The target is a bacterial protein of the phytanoyl-CoA dioxygenase family, or possibly one domain of it. Its binding site is formed mainly by helices and loops, and mixes hydrophobic side chains with acidic and polar ones.

Target sequence: MGMISDSDVSQFDQLGYFITDVVIERDRLLAVRQEFDRLYHEGIEEAKSSGNLDNVKAAEGRRSYGEVHKKSQIVSDFVKSGIYLEACQKLIGADADLYWNQAAVKPPKIGKTFNWHQDSGYTETVPLAYITCWTAVSDSNLENGCIWIRPKSHQYGVFPHHQEDENDQVYAGLTAETSQVKELESAIPVEMKAGQVAIFSSLLLHMSGPNTSSCHYRHGFVPQYHVPGVILKKNNQLIGDQIPVLRANKKVD

The binder is a 123-residue nanobody with the starting sequence: QVQLQESGGGLVQAGGSLRLSCTTSGFTFSNYVMSWFRQAPGEEREFVGAIRRIDGTTDYADSVKGRFTISRDNAKNTFYLQMNSLKTEDTAVYYCAAVLLGAYRSTEGINYWGQGTQVTVSS

This is the structural model for those sequences.
Amino acid sequence: MGMISDSDVSQFDQLGYFITDVVIERDRLLAVRQEFDRLYHEGIEEAKSSGNLDNVKAAEGRRSYGEVHKKSQIVSDFVKSGIYLEACQKLIGADADLYWNQAAVKPPKIGKTFNWHQDSGYTETVPLAYITCWTAVSDSNLENGCIWIRPKSHQYGVFPHHQEDENDQVYAGLTAETSQVKELESAIPVEMKAGQVAIFSSLLLHMSGPNTSSCHYRHGFVPQYHVPGVILKKNNQLIGDQIPVLRANKKVD
Amino acid sequence: QVQLQESGGGLVQAGGSLRLSCTTSGFTFSNYVMSWFRQAPGEEREFVGAIRRIDGTTDYADSVKGRFTISRDNAKNTFYLQMNSLKTEDTAVYYCAAVLLGAYRSTEGINYWGQGTQVTVSS
């Protein structure tokens, strides 16, 4: 029984995204959260050993980590979960590689906005588009900083992006310049229960708001998958570690 | 080996009709959104229209809406562009294109291109 229907794939093509039902078991989500907590505490201990109190304070406030699969066997196994393999099969084809993955944890009270961007805006690739599987590891809602999307925004290629510096309200990052596209749909929030996955094109405009809740962390896990042989447009070099997850429709261990 | 081959181009008088075909092999056709682009001499390739993979819904450039119709036959790995009420401005090389992940209006989003077929509309 598939977790992704033909209707979901049609919606991906039309709107640039779809949201699964709850497809990841609670015990698995807990194991992933525990790995995020472990990596957080290890980062604090590393900062303390530097002897710089500013590094410790920065580490205590930062809960987002890239390439988690390299630091956790649990996450290394998780990126090859059935839902991600089915997404690759249905949206990409018989062969797919893991491009990137990250923990995207937004703490209560202090979690800031990540402004509007496309994942392809950070790195232009050939072929241009890949898929992002934004996984709700804990409940994600308006109060604790869920993502927002602009439906149909995936159809226009890569928008110009500018560097935005971190401030009290916004994390540093690239922000898409959308003023030239007059027909963009209104933004909508993507509220999810733990175990749902928002699967979207790397070209879809998205953001996340602040976490204004008093006590609720928002835990996201964001693996990204591409056809094999993706190169960086700038220099024609292969991008990432080229980690296969599917070959000939079979999982690669 | 991936192949996209256009056919059906030629010379036609303004106001006439022409039907282009794109036959494909070497990839799972039903997994792709299929697009038509065109390029007049000295111009950049521009989007003409696309047909989505599962529900067969279509999207067209404003300049061809109401005149052009795209259809696909997944069993034959072929899709078509029916062009009616042709204008001299429609003169171009027409390219079929396969698109996997949604950027079907942009030349940068194309996974595979055909070789092109010439359409010439005479006054």
């Amino acid at each position: 029984m598939g977790m992704i229907s033909d209707s979901d794939v049609s919606q991906f093509d039309q709107l640039g995204y779809f949201i699964t039902d709850v497809v990841i078991e609670r015990d698995r989500l807990l194991a992933v959260r525990q790995e995020f907590d472990r990596l957080y505490h290890e980062g604090i201990e590393e900062a303390k050993s530097s002897g710089n109190l500013d590094n410790v304070k920065a580490a205590e406030g930062r809960r987002s980590y890239g390439e988690v699969h390299k630091k956790s066997q649990i996450v290394s196994d998780f990126v090859k979960s059935g839902i991600y393999l089915e997404a690759c099969q249905k949206l990409i084809g018989a062969d797919a590689d893991l491009y990137w993955n990250q923990a995207a944890v937004k703490p209560p009270k202090i979690g800031k906005t990540f402004n509007w961007h496309q994942d392809s805006g950070y790195t232009e690739t050939v072929p241009l588009a890949y898929i992002t599987c934004w996984t709700a590891v804990s409940d994600s809602n308006l109060e604790n900083g869920c993502i927002w999307i602009r439906p149909k925004s995936h159809q226009y290629g890569v928008f110009p992006h500018h560097q935005e510096d971190e401030n009290d309200q916004v994390y540093a990052g690239l922000t898409a310049e959308t003023s030239q596209v007059k027909e963009l749909e209104s933004a909508i929030p993507v509220e999810m229960k733990a175990g749902q996955v928002a699967i979207f094109s790397s070209l879809l405009l998205h953001m996340s708001g602040p976490n204004t809740s008093s006590c609720h962390y928002r835990h996201g896990f964001v693996p990204q998958y591409h056809v094999p042989g993706v190169i960086l447009k700038k220099n024609n070099q292969l991008i990432g570690d080229q980690i296969p997850v599917l070959r000939a429709n079979k999982k690669v261990d | 080996q991936v192949q996209l081959q256009e056919s059906g181009g030629g010379l036609v008088q303004a106001g006439g009709s022409l039907r282009l075909s794109c036959t494909t092999s070497g990839f799972t056709f039903s997994n792709y959104v299929m697009s038509w682009f065109r390029q007049a001499p000295g111009e950049e390739r521009e989007f003409v229209g696309a047909i989505r993979r599962i529900d067969g819904t279509t999207d067209y450039a404003d300049s061809v809406k109401g005149r052009f119709t795209i259809s696909r036959d997944n069993a034959k790995n072929t899709f078509y562009l029916q062009m009616n009420s042709l204008k001299t401005e429609d003169t171009a090389v027409y390219y079929c294109a396969a698109v996997l992940l949604g950027a079907y209006r942009s030349t940068e989003g194309i996974n595979y291109w055909g070789q092109g077929t010439q359409v010439t509309v005479s006054s």

All structures and binding outcomes here are predicted, not measured. Residues are numbered sequentially along each chain, not by an antibody scheme.

At the start, the binder's CDR2 loop lies against the target helix bearing Asp6, Val9, Asp13 and Gln14, while CDR3 covers the neighboring surface. Each step makes one binder mutation in the parent sequence, the best design so far, and only improvements are carried forward.

Step 1 changes Thr57 to Ser in CDR2, where the threonine hydrogen-bonds to target Gln14. Relative to the parent sequence, the variant probably binds about the same, so Thr57 stays. Serine makes the same hydrogen bond, suggesting that threonine's methyl group adds little.

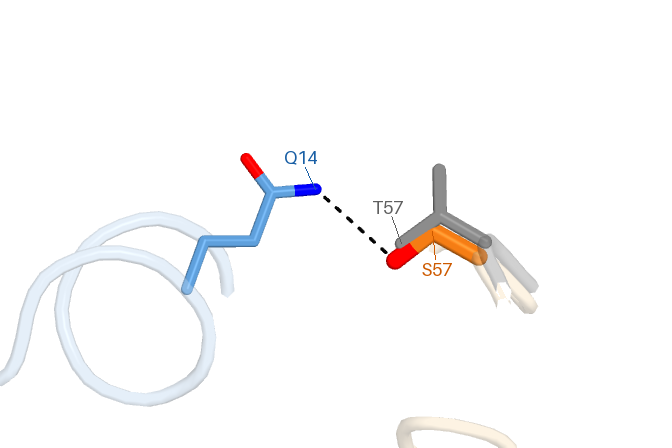
Thr57 to Ser beside target Gln14, with the old side chain gray, the new one orange and the target blue. Throughout, dashed lines are the polar contacts of just the one model drawn; the description keeps to bonds found in a majority of the models.

Step 2 changes Val99 to Ala, at a CDR3 position with no consistent target contact. The variant's predicted grip loosens. It has no well-defined binding pose, and direct contacts do not explain why; valine may support the loop's shape.

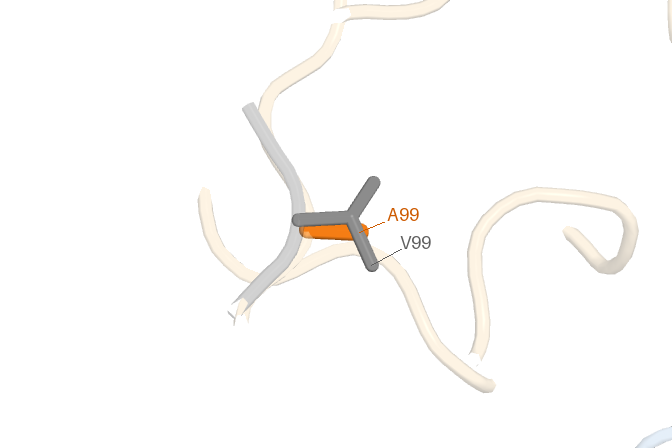
Val99 to Ala, with no target residue near enough to draw.

Step 3 changes Gly109 to Asn in CDR3, where the glycine grazes target Leu128. The binder's computed hold becomes looser. Its placement is now uncertain, perhaps because a side chain crowds the interface or restricts the backbone.

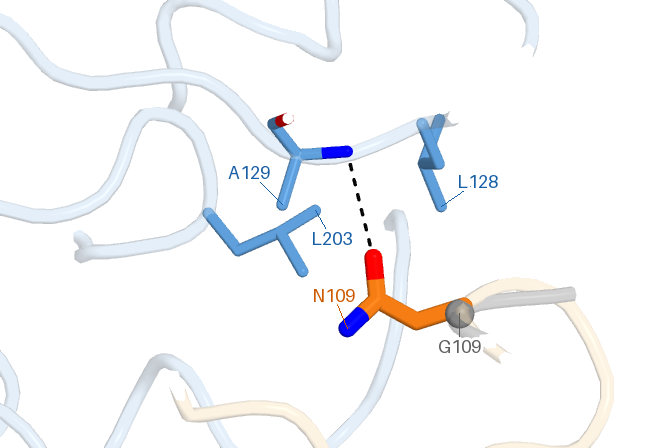
Gly109 to Asn near target Leu128, Ala129 and Leu203.

Step 4 changes Arg105 to Asn in CDR3, replacing a residue that only brushes target Gln155. When this mutation is modeled, the complex is about as stable as before, and Arg105 stays. Asparagine makes no lasting contact. Elsewhere, binder Asn31 bonds to the backbone of target Ile92, and CDR2 trades some contacts with target Asp13 and Gln14 for others with Ser10 and Leu91. These changes may roughly cancel.

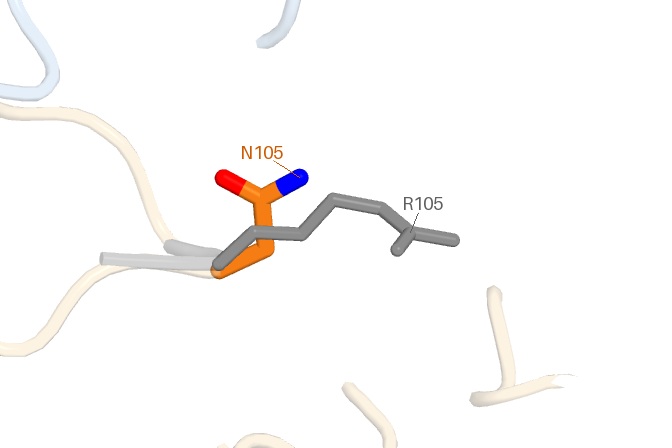
Arg105 to Asn, with the old binder laid onto the new pose and no target residue in range.

Step 5 changes Leu100 to His in CDR3, where the leucine rests against target Ile92. The predicted effect on binding is detrimental. No reliable pose emerges; a flat, polar ring is probably a poorer partner for isoleucine than an aliphatic side chain.

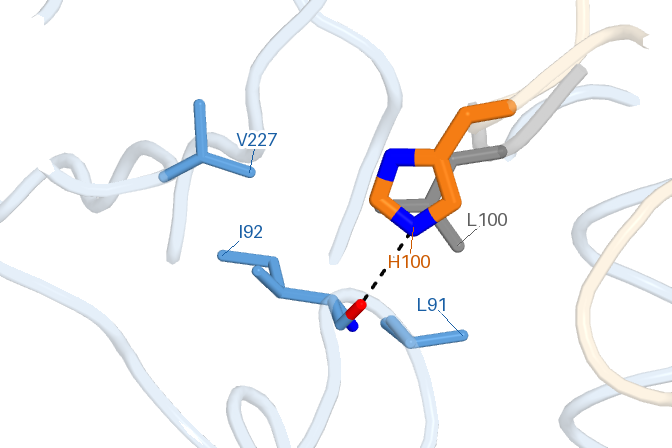
Leu100 to His beside target Leu91, Ile92 and Val227.

Step 6 changes Gly102 to Val, at a CDR3 position in marginal contact with target His154 and Gln155. The variant probably binds far worse than the parent sequence. It cannot be placed with confidence, and valine's branched side chain may keep the loop's backbone from approaching the target.

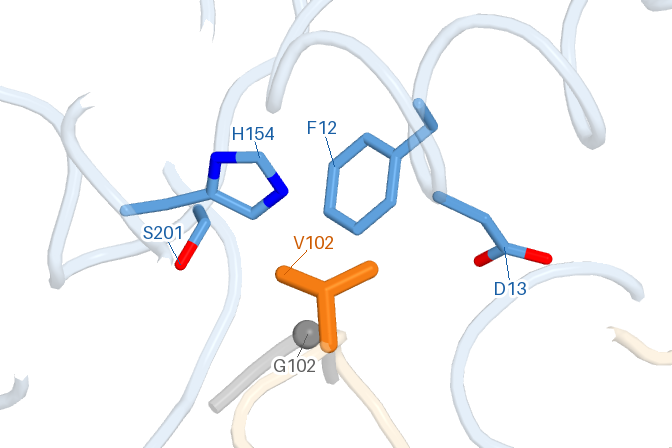
Gly102 to Val among target Phe12, Asp13, His154 and Ser201.

Step 7 changes Leu101 to Asn in CDR3. The leucine nestles among target Phe12, Leu91, Ala129, Tyr130 and Ile131, and its backbone hydrogen-bonds to target Ser201. The modeled grip loosens greatly, leaving no dependable pose. The likely reason is that an amide entering this hydrophobic pocket gives up its bonds to water with little in return.

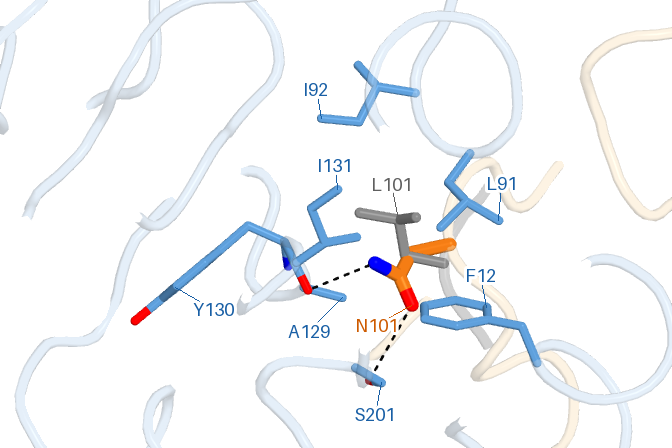
Leu101 to Asn among target residues including Phe12, Leu91, Tyr130 and Ile131.

Step 8 changes Arg53 to Phe in CDR2, where the arginine lies against target Asp13 and forms a salt bridge with it. The expected hold on the target is looser. The pose becomes uncertain, plausibly because an uncharged ring cannot replace the ion pair.

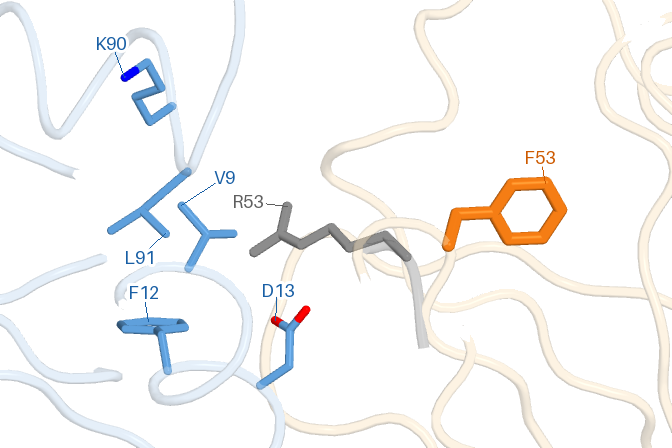
Arg53 to Phe, laid onto the earlier pose near target Val9, Phe12, Asp13, Lys90 and Leu91.

Step 9 changes Ile54 to Asn in CDR2, where the isoleucine leans on target Asp6 and Val9. In the model, the complex is destabilized. No clear pose remains, perhaps because asparagine has no methyl group to set against the target's valine.

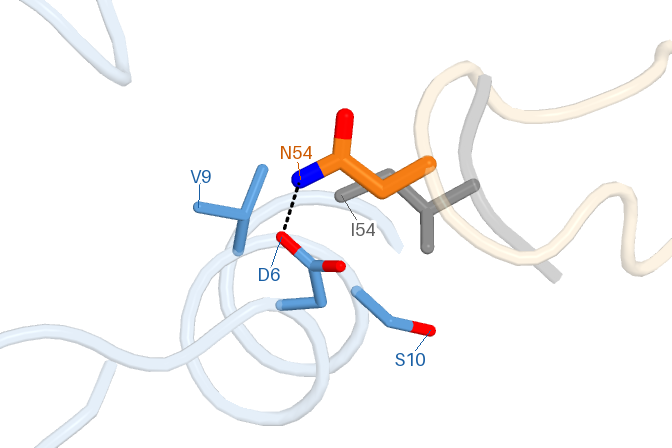
Ile54 to Asn beside target Asp6, Val9 and Ser10.

Step 10 changes Asn111 to Glu in CDR3, where the asparagine just reaches target Pro127. The computed effect is strongly detrimental, and the binder's position is unresolved. So faint a contact does not explain the loss, though the added charge may disturb the loop.

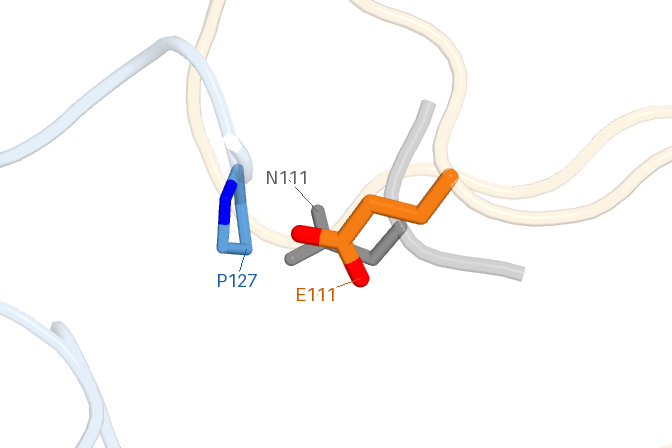
Asn111 to Glu near target Pro127.

Step 11 changes Gly109 to Phe, returning to the glycine that skims target Leu128. Relative to the parent sequence, binding is predicted to be far worse. Again there is no trustworthy pose. That phenylalanine costs more than asparagine suggests a shortage of room.

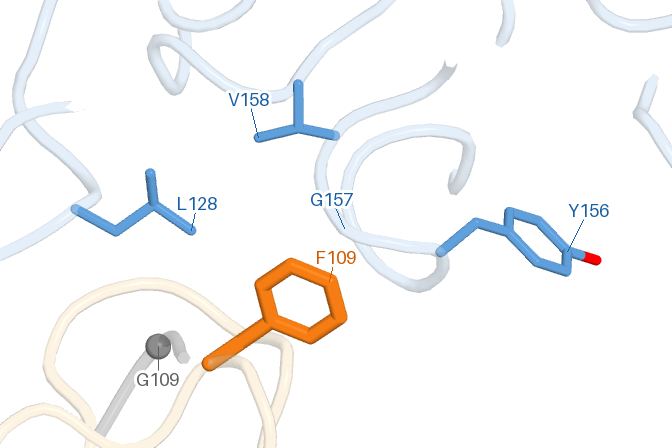
Gly109 to Phe near target Leu128, Tyr156, Gly157 and Val158.

Step 12 changes Ile54 to Leu, reshaping the side chain that meets target Asp6 and Val9. The predicted grip neither tightens nor loosens appreciably, so the parent sequence is unchanged. Leucine keeps both contacts, and the two isomers appear to pack comparably.

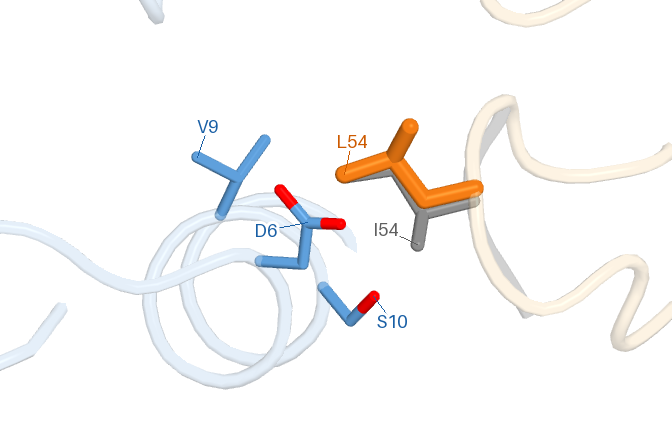
Ile54 to Leu beside target Asp6, Val9 and Ser10.

Step 13 changes Leu100 to Trp, replacing the leucine that sits against target Ile92. The modeled hold becomes much looser, with no settled pose. Taken with histidine, this suggests that the site accommodates rigid rings poorly, especially large ones.

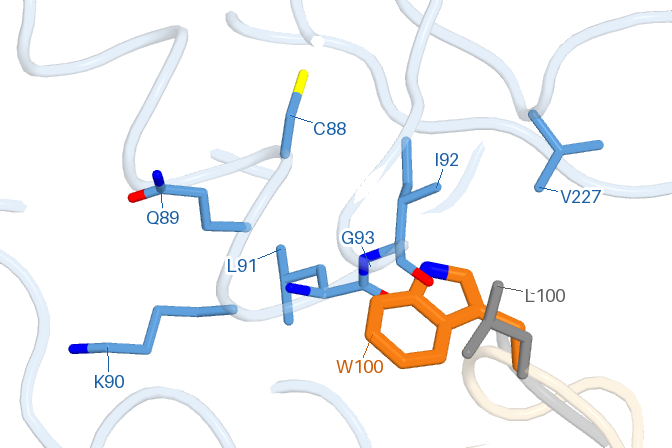
Leu100 to Trp, laid onto the earlier pose near target Cys88 through Gly93 and Val227.

Step 14 changes Arg52 to Ser in CDR2, where the arginine presses against target Asp13 and Gln14. When this mutation is modeled, the complex is stabilized, and the variant becomes the parent sequence. Serine keeps only the Asp13 contact. Binder Arg53 gains packing against target Leu91, binder Asp55 moves its hydrogen bond from target Gln14 to Ser10, and binder Thr57 now touches Gln14 without bonding to it. Removing a long side chain may let CDR2 settle more comfortably on the helix.

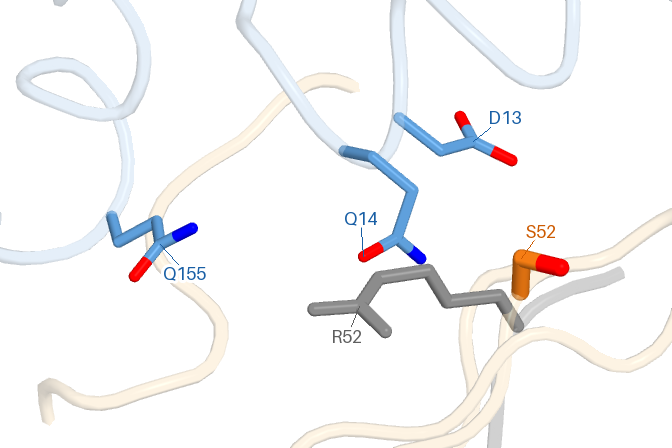
Arg52 to Ser near target Asp13, Gln14 and Gln155.

Step 15 changes Arg53 to Thr. In the current parent sequence, the arginine contacts target Val9, Asp13 and Leu91. It holds Asp13 through a salt bridge and a backbone hydrogen bond, and also bonds to the target backbone at Lys90 and Leu91. The predicted effect is severely detrimental. Threonine makes no persistent contact and the pose shifts: binder Ile54 loses target Asp6, and binder Leu101 loses target Phe12 and Ser201. With phenylalanine also unfavorable, arginine's reach and charge probably help position both loops.

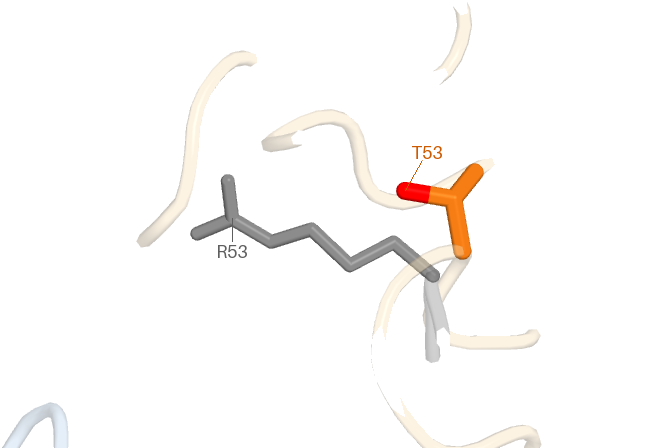
Arg53 to Thr, with the old binder laid onto the new pose and no target residue in range.

Step 16 changes Ile54 to Thr, again at the contact with target Asp6 and Val9. The variant is predicted to bind far better than the parent sequence, and replaces it. Threonine keeps both contacts and adds a hydrogen bond to the backbone of Asp6. The backbone of binder Gly102 gains bonds to target Asp13 and His154, and binder Leu100 regains its packing against target Ile92. In exchange, binder Arg53 stops packing against Asp13, though the salt bridge survives, and binder Leu101 and Tyr104 give up hydrogen bonds to target Ser201 and Gln155, respectively. Threonine probably suits this spot because it offers a methyl for packing and a hydroxyl for bonding in one compact side chain.

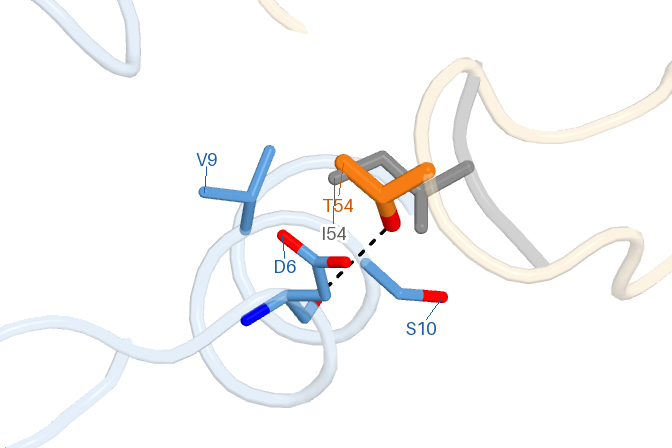
Ile54 to Thr beside target Asp6, Val9 and Ser10.

Step 17 changes Thr54 to Met, replacing the residue that touches target Asp6 and Val9 and bonds to the Asp6 backbone. The computed grip loosens sharply, so Thr54 stays. Methionine retains only the Val9 contact. Binder Arg53 and Leu101 gain some contacts, but binder Gly102 loses its backbone bonds to target Asp13, His154 and Gln155. A long side chain without a hydroxyl seems to undo the seating that threonine allows.

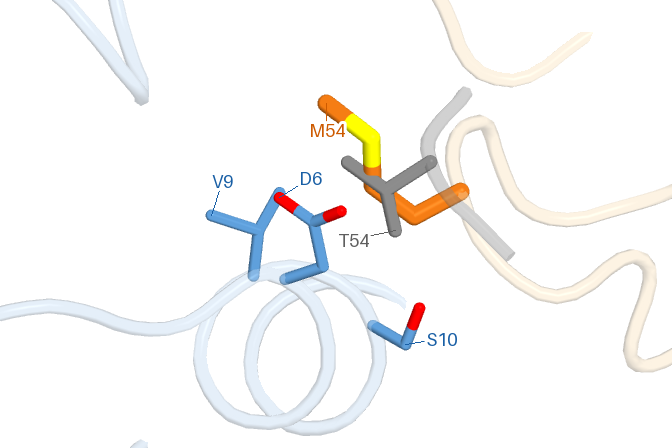
Thr54 to Met beside target Asp6, Val9 and Ser10.

The best design overall combines Arg52 to Ser with Ile54 to Thr. It has a confidently modeled interface and is predicted to bind far better than the starting nanobody.

Final sequence: QVQLQESGGGLVQAGGSLRLSCTTSGFTFSNYVMSWFRQAPGEEREFVGAISRTDGTTDYADSVKGRFTISRDNAKNTFYLQMNSLKTEDTAVYYCAAVLLGAYRSTEGINYWGQGTQVTVSS

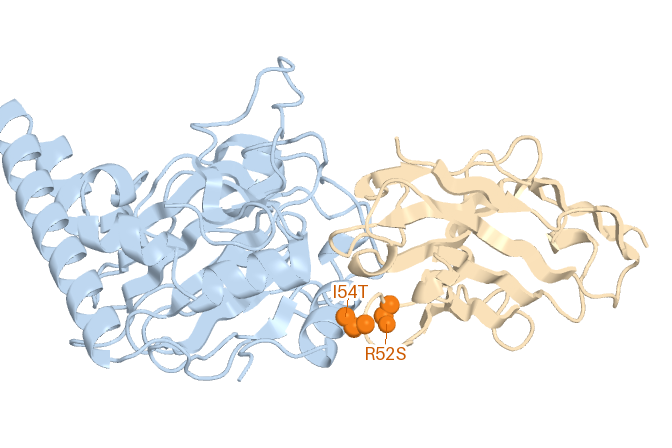
The whole final complex, with the target pale blue, the binder pale orange and the side chains of binder Ser52 and Thr54 as orange spheres.

For this target, the predictions favor a binder anchored through both CDR2 and CDR3. In CDR2, they favor arginine at position 53 to pair with target Asp13 and reach the backbone of target Leu91, with a small serine beside it at 52. Position 54 does best with threonine, which both packs against the target helix and bonds to its backbone. In CDR3, they favor leucines at 100 and 101 for the hydrophobic surface, and glycine at 102, whose backbone bonds directly to the target.

Binder positions 57 and 105 appear more tolerant, although each is tested with only one substitution. The predictions argue against replacing Arg53, against asparagine or methionine at 54, rings at 100 or a polar amide at 101, and against added bulk at 102 or 109. They also favor keeping binder Val99 and Asn111, since a residue with little target contact is not necessarily free to change.